Substitutions in a Minibinder for a Scalindua Histidine Kinase

The target is a PAS/PAC sensor hybrid histidine kinase from Scalindua, and the sequence used may be a single domain of it.

Target: MDLAMPKLNVQTRVVDAHNANILVIEDEEVILDMMKILLESRGHNVFVSQDSSVGIEMYENHIYDIVLCDLAMPKLNGWQVAKFIKEYDAVRKRTKTPVVLITGYELDADNIDYKKEGVDFILNKPIELDKLHKIISDCSTENISK

Starting binder: QDEVLEQLYQAVLKYLLRQKEKLGNSEEFPKIVERDVDYLFYFFAYYSGDDKISEEEAEELREEIKSQ

Computed backbone of the complex, before any changes:
């Protein structure tokens, strides 16, 4: 059954149009699907995984401009994924890929040296979309320095 | 533009209907509906620039999904 969609004033939000390759690791299917739709609508190339182990395998086989990773996942949590990425990039002598950790509960980010753990940014759920788009735009602009 | 909003809506609806089939009359399903409709309308408000999405519309959608 197709439920009626609410009538909204739709405006195209024009943010920096840089095309980024984004890896999203999130075990909640609905969140992952919505993130993919939203990010692709901004012109990005979005690659998704519901499984943190598969997400790491994808990271090993492709180069991404940024990784968005949920904190609370089975198998490997977001901290473990971020740490893997940091170590993987260091071994390969690559520029560290930015990692955004997405969390549903408050972290004391001011008192945690999360950059040591490989996390470059922390965003809360519901996802702070203005901050997210700004982070992606800034990180994709830096790709020119490759 | 309204195509992106429609895609978001259909993604959430498809997911929730699949969860209803899986969970049946479980207490967990209404909680999932409430959470995911809240996410959907948050994204709608952000993408549309309209902060005044009707609470009536959200509640109608939640009840319609739960009743299926």
């Amino acid at each position: 059954m197709d439920l009626a969609m609410p009538k909204l004033n739709v405006q195209t939000r024009v943010v920096d149009a840089h095309n980024a390759n984004i890896l999203v690791i999130e075990d909640e299917e609905v969140i992952l699907d919505m993130m993919k739709i939203l990010l692709e609508s901004r012109g990005h190339n979005v690659f998704v995984s519901q499984d943190s182990s598969v997400g790491i395998e994808m990271y090993e086989n492709h180069i991404y401009d940024i990784v968005l990773c949920d904190l609370a996942m089975p198998k490997l949590n977001g901290w473990q994924v971020a740490k893997f990425i940091k170590e993987y990039d260091a071994v390969r002598k690559r520029t560290k890929t930015p990692v955004v950790l997405i969390t549903g509960y408050e972290l004391d980010a001011d008192n945690i040296d999360y950059k040591k753990e490989g996390v470059d940014f922390i965003l809360n759920k519901p996802i702070e979309l203005d901050k997210l788009h700004k982070i992606i735009s800034d990180c994709s602009t830096e790709n020119i320095s490759k | 533009q309204d195509e992106v909003l429609e895609q978001l809506y259909q993604a959430v609806l498809k997911y929730l209907l699949r969860q209803k089939e899986k969970l049946g009359n479980s207490e967990e399903f209404p909680k999932i509906v409430e959470r995911d409709v809240d996410y959907l309308f948050y994204f709608f408000a952000y993408y549309s620039g309209d902060d005044k999405i009707s609470e009536e519309e959200a509640e109608e959608l939640r009840e319609e999904i739960k009743s299926q």

All structures and outcomes here are computed predictions about the interface, and none is a laboratory measurement.

The first variant, V12E, changes a residue in the binder's first helix that packs against the target's Met34. Predicted binding is greatly reduced from the starting baseline. No reliable pose emerges, probably because a charged carboxylate is costly to bury against a methionine.

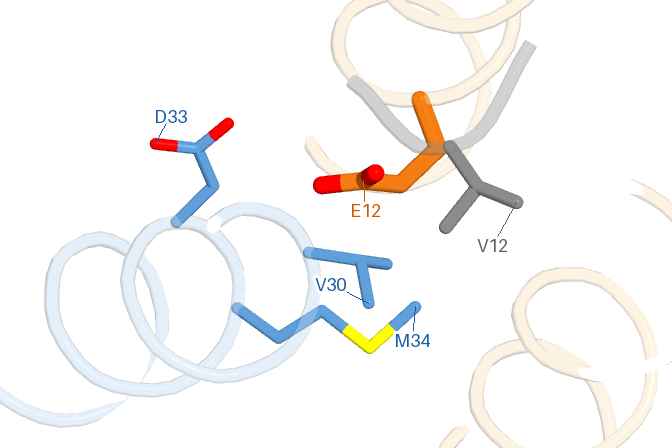
V12E beside target Val30, Asp33 and Met34, with the old side chain gray, the new one orange and target residues blue. The close-ups each come from a single predicted structure, whose polar contacts are dashed; the text goes by what most predictions agree on, which may be fewer bonds.

L61Y replaces a leucine in the binder's third helix that has no consistent contact with the target. The substitution reduces predicted binding, and the complex cannot be modelled with confidence. No lost contact explains this, though the larger ring may disturb the binder's own packing.

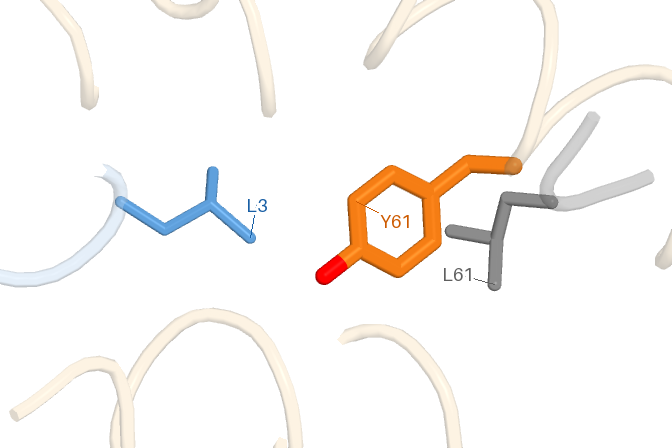
L61Y near target Leu3.

In the binder's first helix, Leu8 lies against the target's Met34, Ile37 and Leu38. With L8F, predicted binding falls sharply and the binder finds no dependable placement. Phenylalanine is also hydrophobic, so the likely difficulty is fitting a broad, rigid ring into a space that suits leucine.

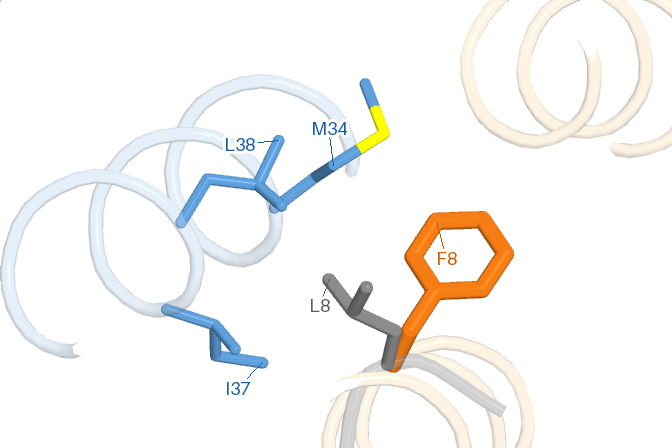
L8F with target Met34, Ile37 and Leu38.

Y39L alters the second helix, where the binder's tyrosine touches target Ile31 and Met34. Predicted binding is greatly improved. Leu39 retains only the Met34 contact, but binder Phe43 now reaches target Met35, and binder Tyr46 meets target Leu38 while giving up hydrogen bonds to Arg13 and Asp130. The smaller side chain may let this helix settle more closely onto the hydrophobic surface. This variant becomes the baseline.

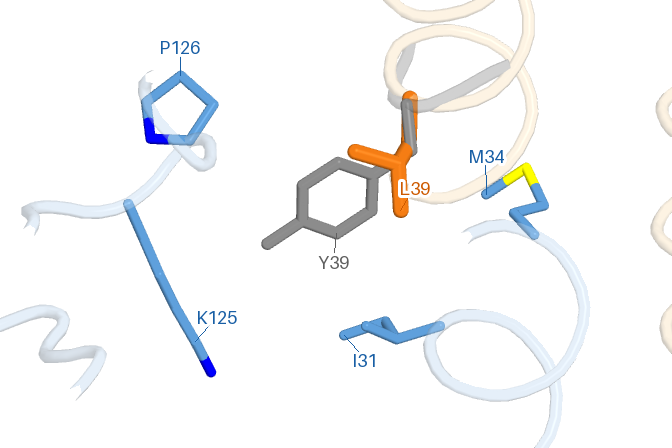
Y39L with target Ile31, Met34, Lys125 and Pro126.

E63K reverses the charge of a third-helix residue that makes no lasting contact with the target. Predicted binding is reduced relative to the new baseline. Lys63 also stays clear of the target. Binder Tyr9 gains contact with target Ala4, but binder Phe43 and Tyr46 lose their new packing on Met35 and Leu38. The effect appears indirect, perhaps through altered charge balance.

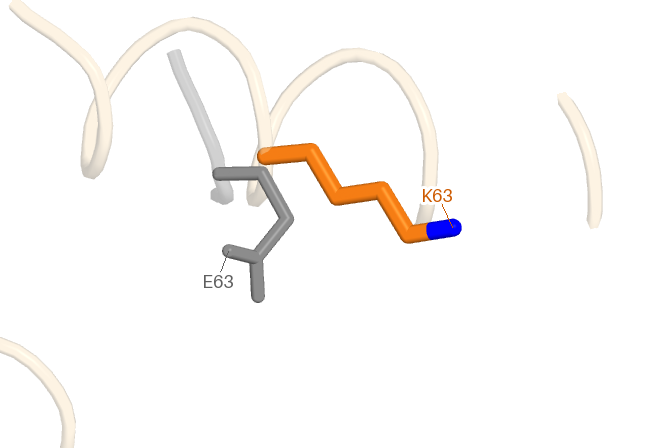
E63K, with no target residue close enough to draw.

Arg18, in the binder's first helix, forms a salt bridge with target Glu29. R18Y brings a large reduction in predicted binding and leaves the pose uncertain. A neutral tyrosine cannot replace the charge pair, which may help to hold the helix in position.

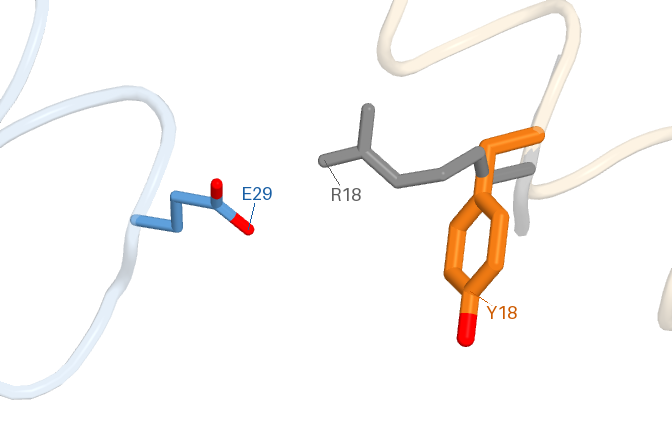
R18Y beside target Glu29.

R35K changes the second-helix arginine that pairs with target Glu28. Predicted binding is essentially unchanged. Lysine forms the same salt bridge, suggesting that either positive side chain serves here. The baseline keeps arginine.

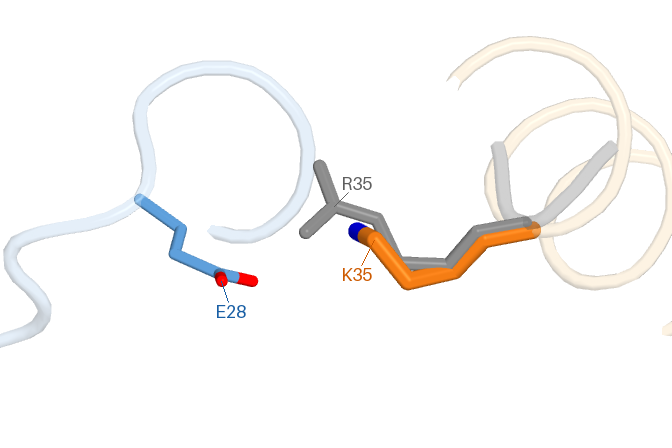
R35K beside target Glu28.

At the binder's C-terminus, Q68E replaces a glutamine resting on target Met1. The variant shows greatly reduced predicted binding. Glu68 still touches Met1, so the local contact does not explain the loss. Farther away, binder Tyr9 picks up target Ala4, while binder Val12, Phe43 and Tyr46 lose contact with target Val30, Met35 and Leu38, respectively. The added charge may favor a looser fit.

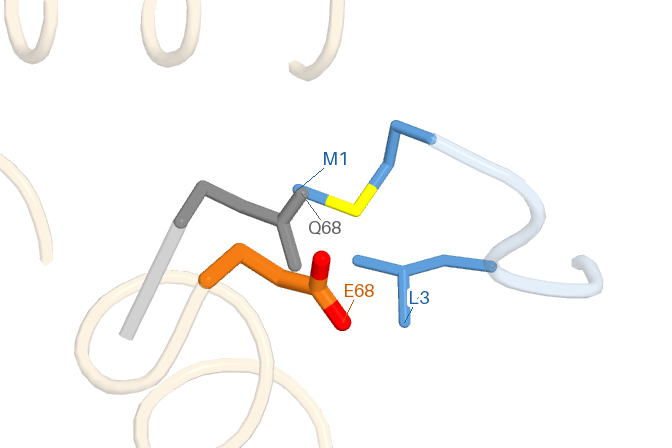
Q68E with target Met1 and Leu3.

L61I returns to binder Leu61, which in the current baseline just grazes target Leu3. Predicted binding drops steeply. Ile61 packs against target Pro6, as does binder Tyr9, but the Phe43 and Tyr46 contacts with target Met35 and Leu38 again disappear. Since both tyrosine and isoleucine fare worse, leucine's particular shape may support the arrangement of the binder's helices.

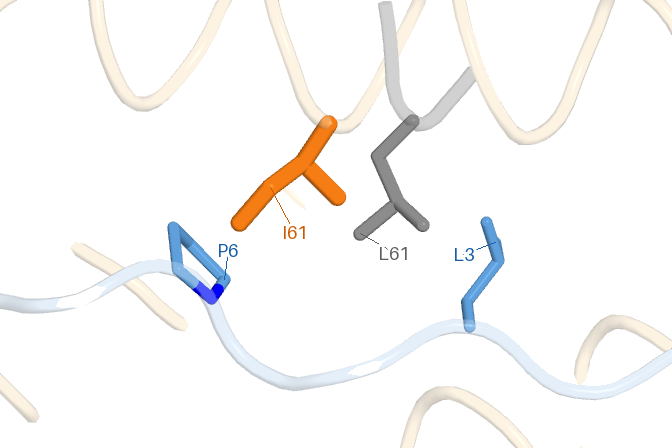
L61I with target Leu3 and Pro6.

V12I adds a methyl group to binder Val12, which now touches both Val30 and Met34 of the target. The result is a large reduction in predicted binding. Ile12 keeps Val30 but loses Met34, and new contacts from binder Tyr9 to target Ala4 and Pro6 do not compensate. Together with V12E, this suggests a tight site that needs a small nonpolar residue.

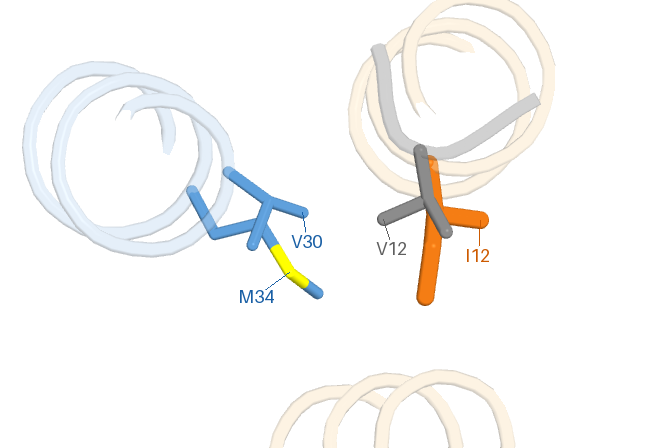
V12I with target Val30 and Met34.

Phe44, in the binder's second helix, packs against Met5 and Leu8 near the target's N-terminus. F44D greatly reduces predicted binding. The binder adopts a different pose in which Asp44 has no stable partner on the target. A short, charged side chain is probably a poor replacement for a ring covering nonpolar groups.

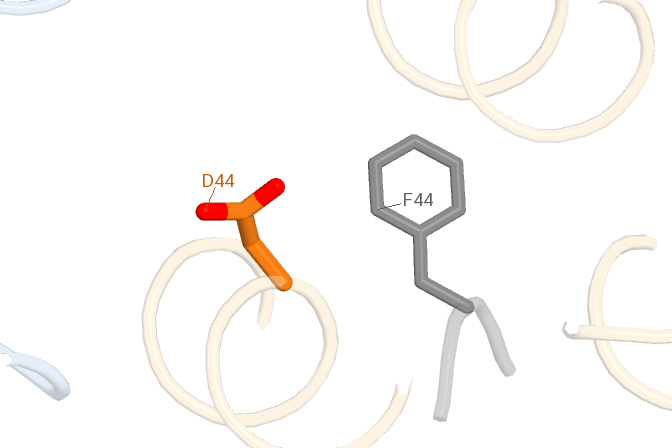
F44D, with the old binder laid onto the new pose and no target residue close enough to draw.

F41R replaces another ring in the same helix, one that touches target Pro6. Predicted binding is reduced. Arg41 makes no persistent target contact, although binder Tyr9 gains packing and a backbone hydrogen bond with target Ala4. The loss of a hydrophobic face, whether toward the proline or within the binder, is a plausible cause.

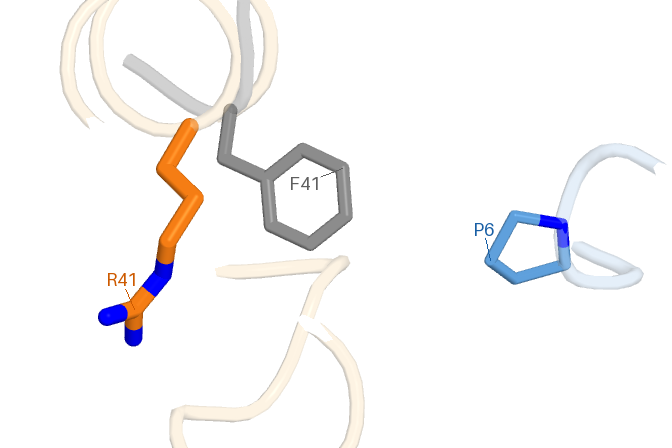
F41R near target Pro6.

E57A shortens a glutamate in the binder's third helix that has no regular contact with the target. This substitution improves predicted binding. Ala57 has no such contact either, but the pose shifts and binder Tyr46 recovers its hydrogen bond to target Asp130. Alanine favors helices and removes a charge, either of which could help, though the contacts do not establish a cause. The baseline now carries both Y39L and E57A.

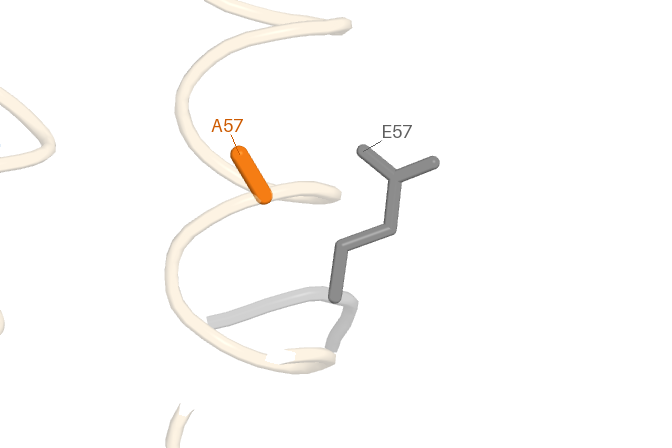
E57A, with the old binder laid onto the new pose and no target residue close enough to draw.

A45S adds a hydroxyl to a second-helix alanine that does not consistently meet the target. Predicted binding stays about level with the baseline. The pose moves, but Ser45 finds no steady partner, so a small polar group seems tolerated without benefit. Alanine is retained.

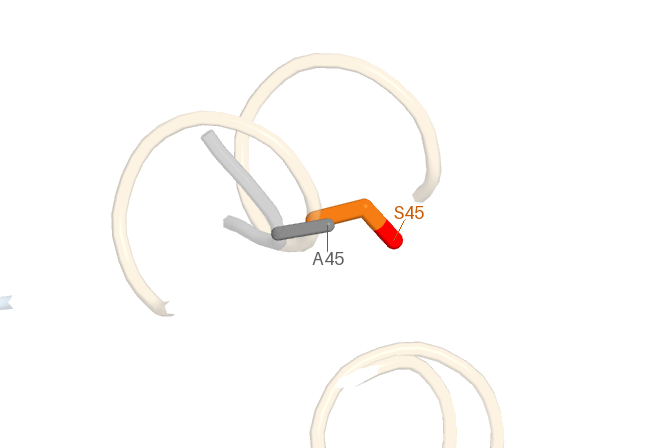
A45S, with no target residue close enough to draw.

Y46F removes the hydroxyl from binder Tyr46, which packs against target Gln11, Leu38, Leu129, Asp130 and His133 and hydrogen bonds to Asp130. There is no appreciable change in predicted binding. Phe46 loses the hydrogen bond and the Gln11 contact but keeps the rest, and binder Phe43 gains target Leu129. The ring therefore seems more important than the hydroxyl, which also casts doubt on that bond as the explanation for E57A. The baseline keeps tyrosine.

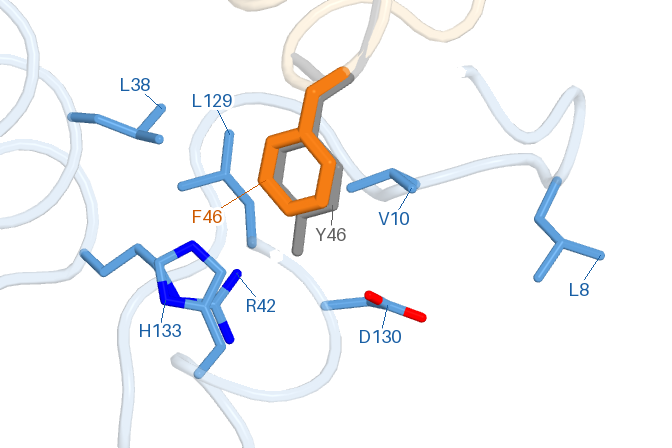
Y46F with target Leu8, Val10, Leu38, Arg42, Leu129, Asp130 and His133.

D36E lengthens an acidic residue in the binder's second helix that only brushes target Val30. Predicted binding is effectively unchanged. Glu36 packs against Val30, but binder Val12 loses that same partner and binder Tyr46 loses target Leu38. The gain and losses may cancel, and the substitution is not carried forward.

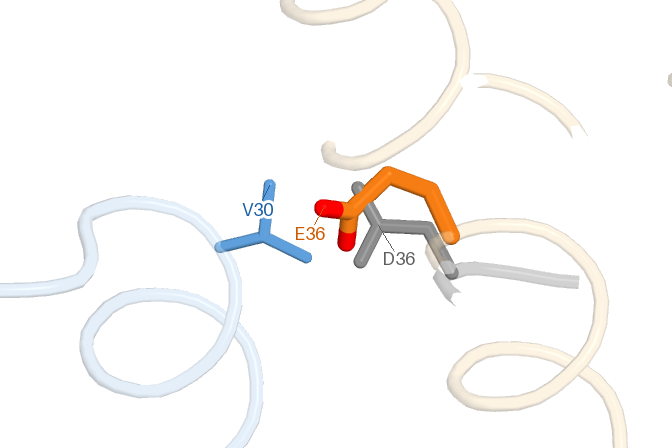
D36E beside target Val30.

Binder Tyr42, also in the second helix, lies across target Pro126, Ile127 and Leu129 and hydrogen bonds to the Ile127 backbone. Y42R leaves predicted binding much as it was. In a shifted pose, Arg42 of the binder keeps only Pro126, while its neighbor Phe43 picks up target Leu129 and Tyr46 meets the target's own Arg42. This rearrangement may make up for the missing ring. The baseline stands.

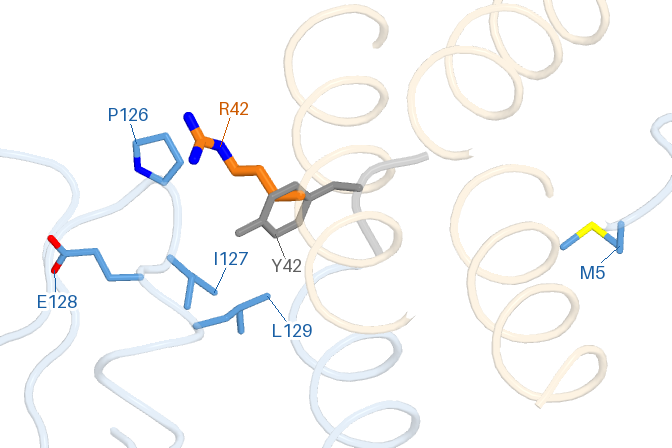
Y42R with target Met5, Pro126, Ile127, Glu128 and Leu129.

The best design overall combines Y39L and E57A. Its interface is modelled with confidence, and its predicted binding is greatly improved over the start.

Final binder: QDEVLEQLYQAVLKYLLRQKEKLGNSEEFPKIVERDVDLLFYFFAYYSGDDKISEEAAEELREEIKSQ

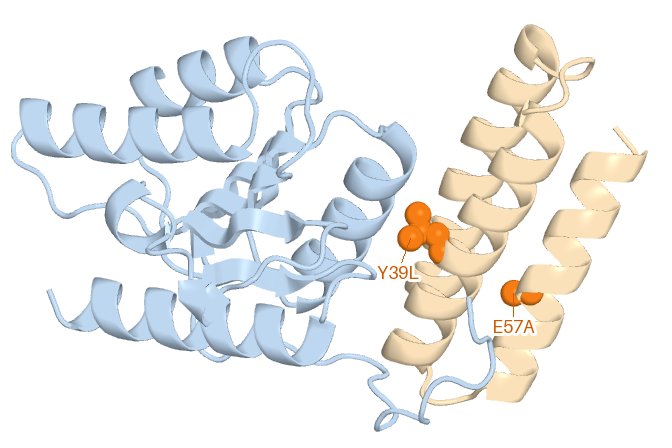
The final complex, with the target pale blue, the binder pale orange and the side chains that differ from the start as orange spheres.

The predictions favor a binder that covers the target's hydrophobic helix surface, from Val30 through Met34 to Leu38, with closely fitted side chains. Binder Leu8, Val12 and Leu39 converge on Met34, and at each position the larger alternatives tried fare worse. Binder Phe43 and Tyr15 add packing, although neither is varied here. An aromatic ring at binder position 46, either tyrosine or phenylalanine, covers target Leu38, Leu129 and His133, while position 42 accepts tyrosine or arginine. At the edge, the predictions favor positive partners for the target's glutamates: Arg18 for Glu29, and arginine or lysine at position 35 for Glu28.

The changes to avoid, by the same predictions, are extra bulk or charge around target Met34, loss of the salt bridge to Glu29, and charged replacements for binder Phe41 or Phe44. Positions outside the main interface also matter, with alanine favored at binder position 57 and Leu61, Glu63 and Gln68 preferred over the replacements tried. New contacts near the target's N-terminus repeatedly accompany weaker predicted binding, so they are no substitute for a close fit on the central hydrophobic surface.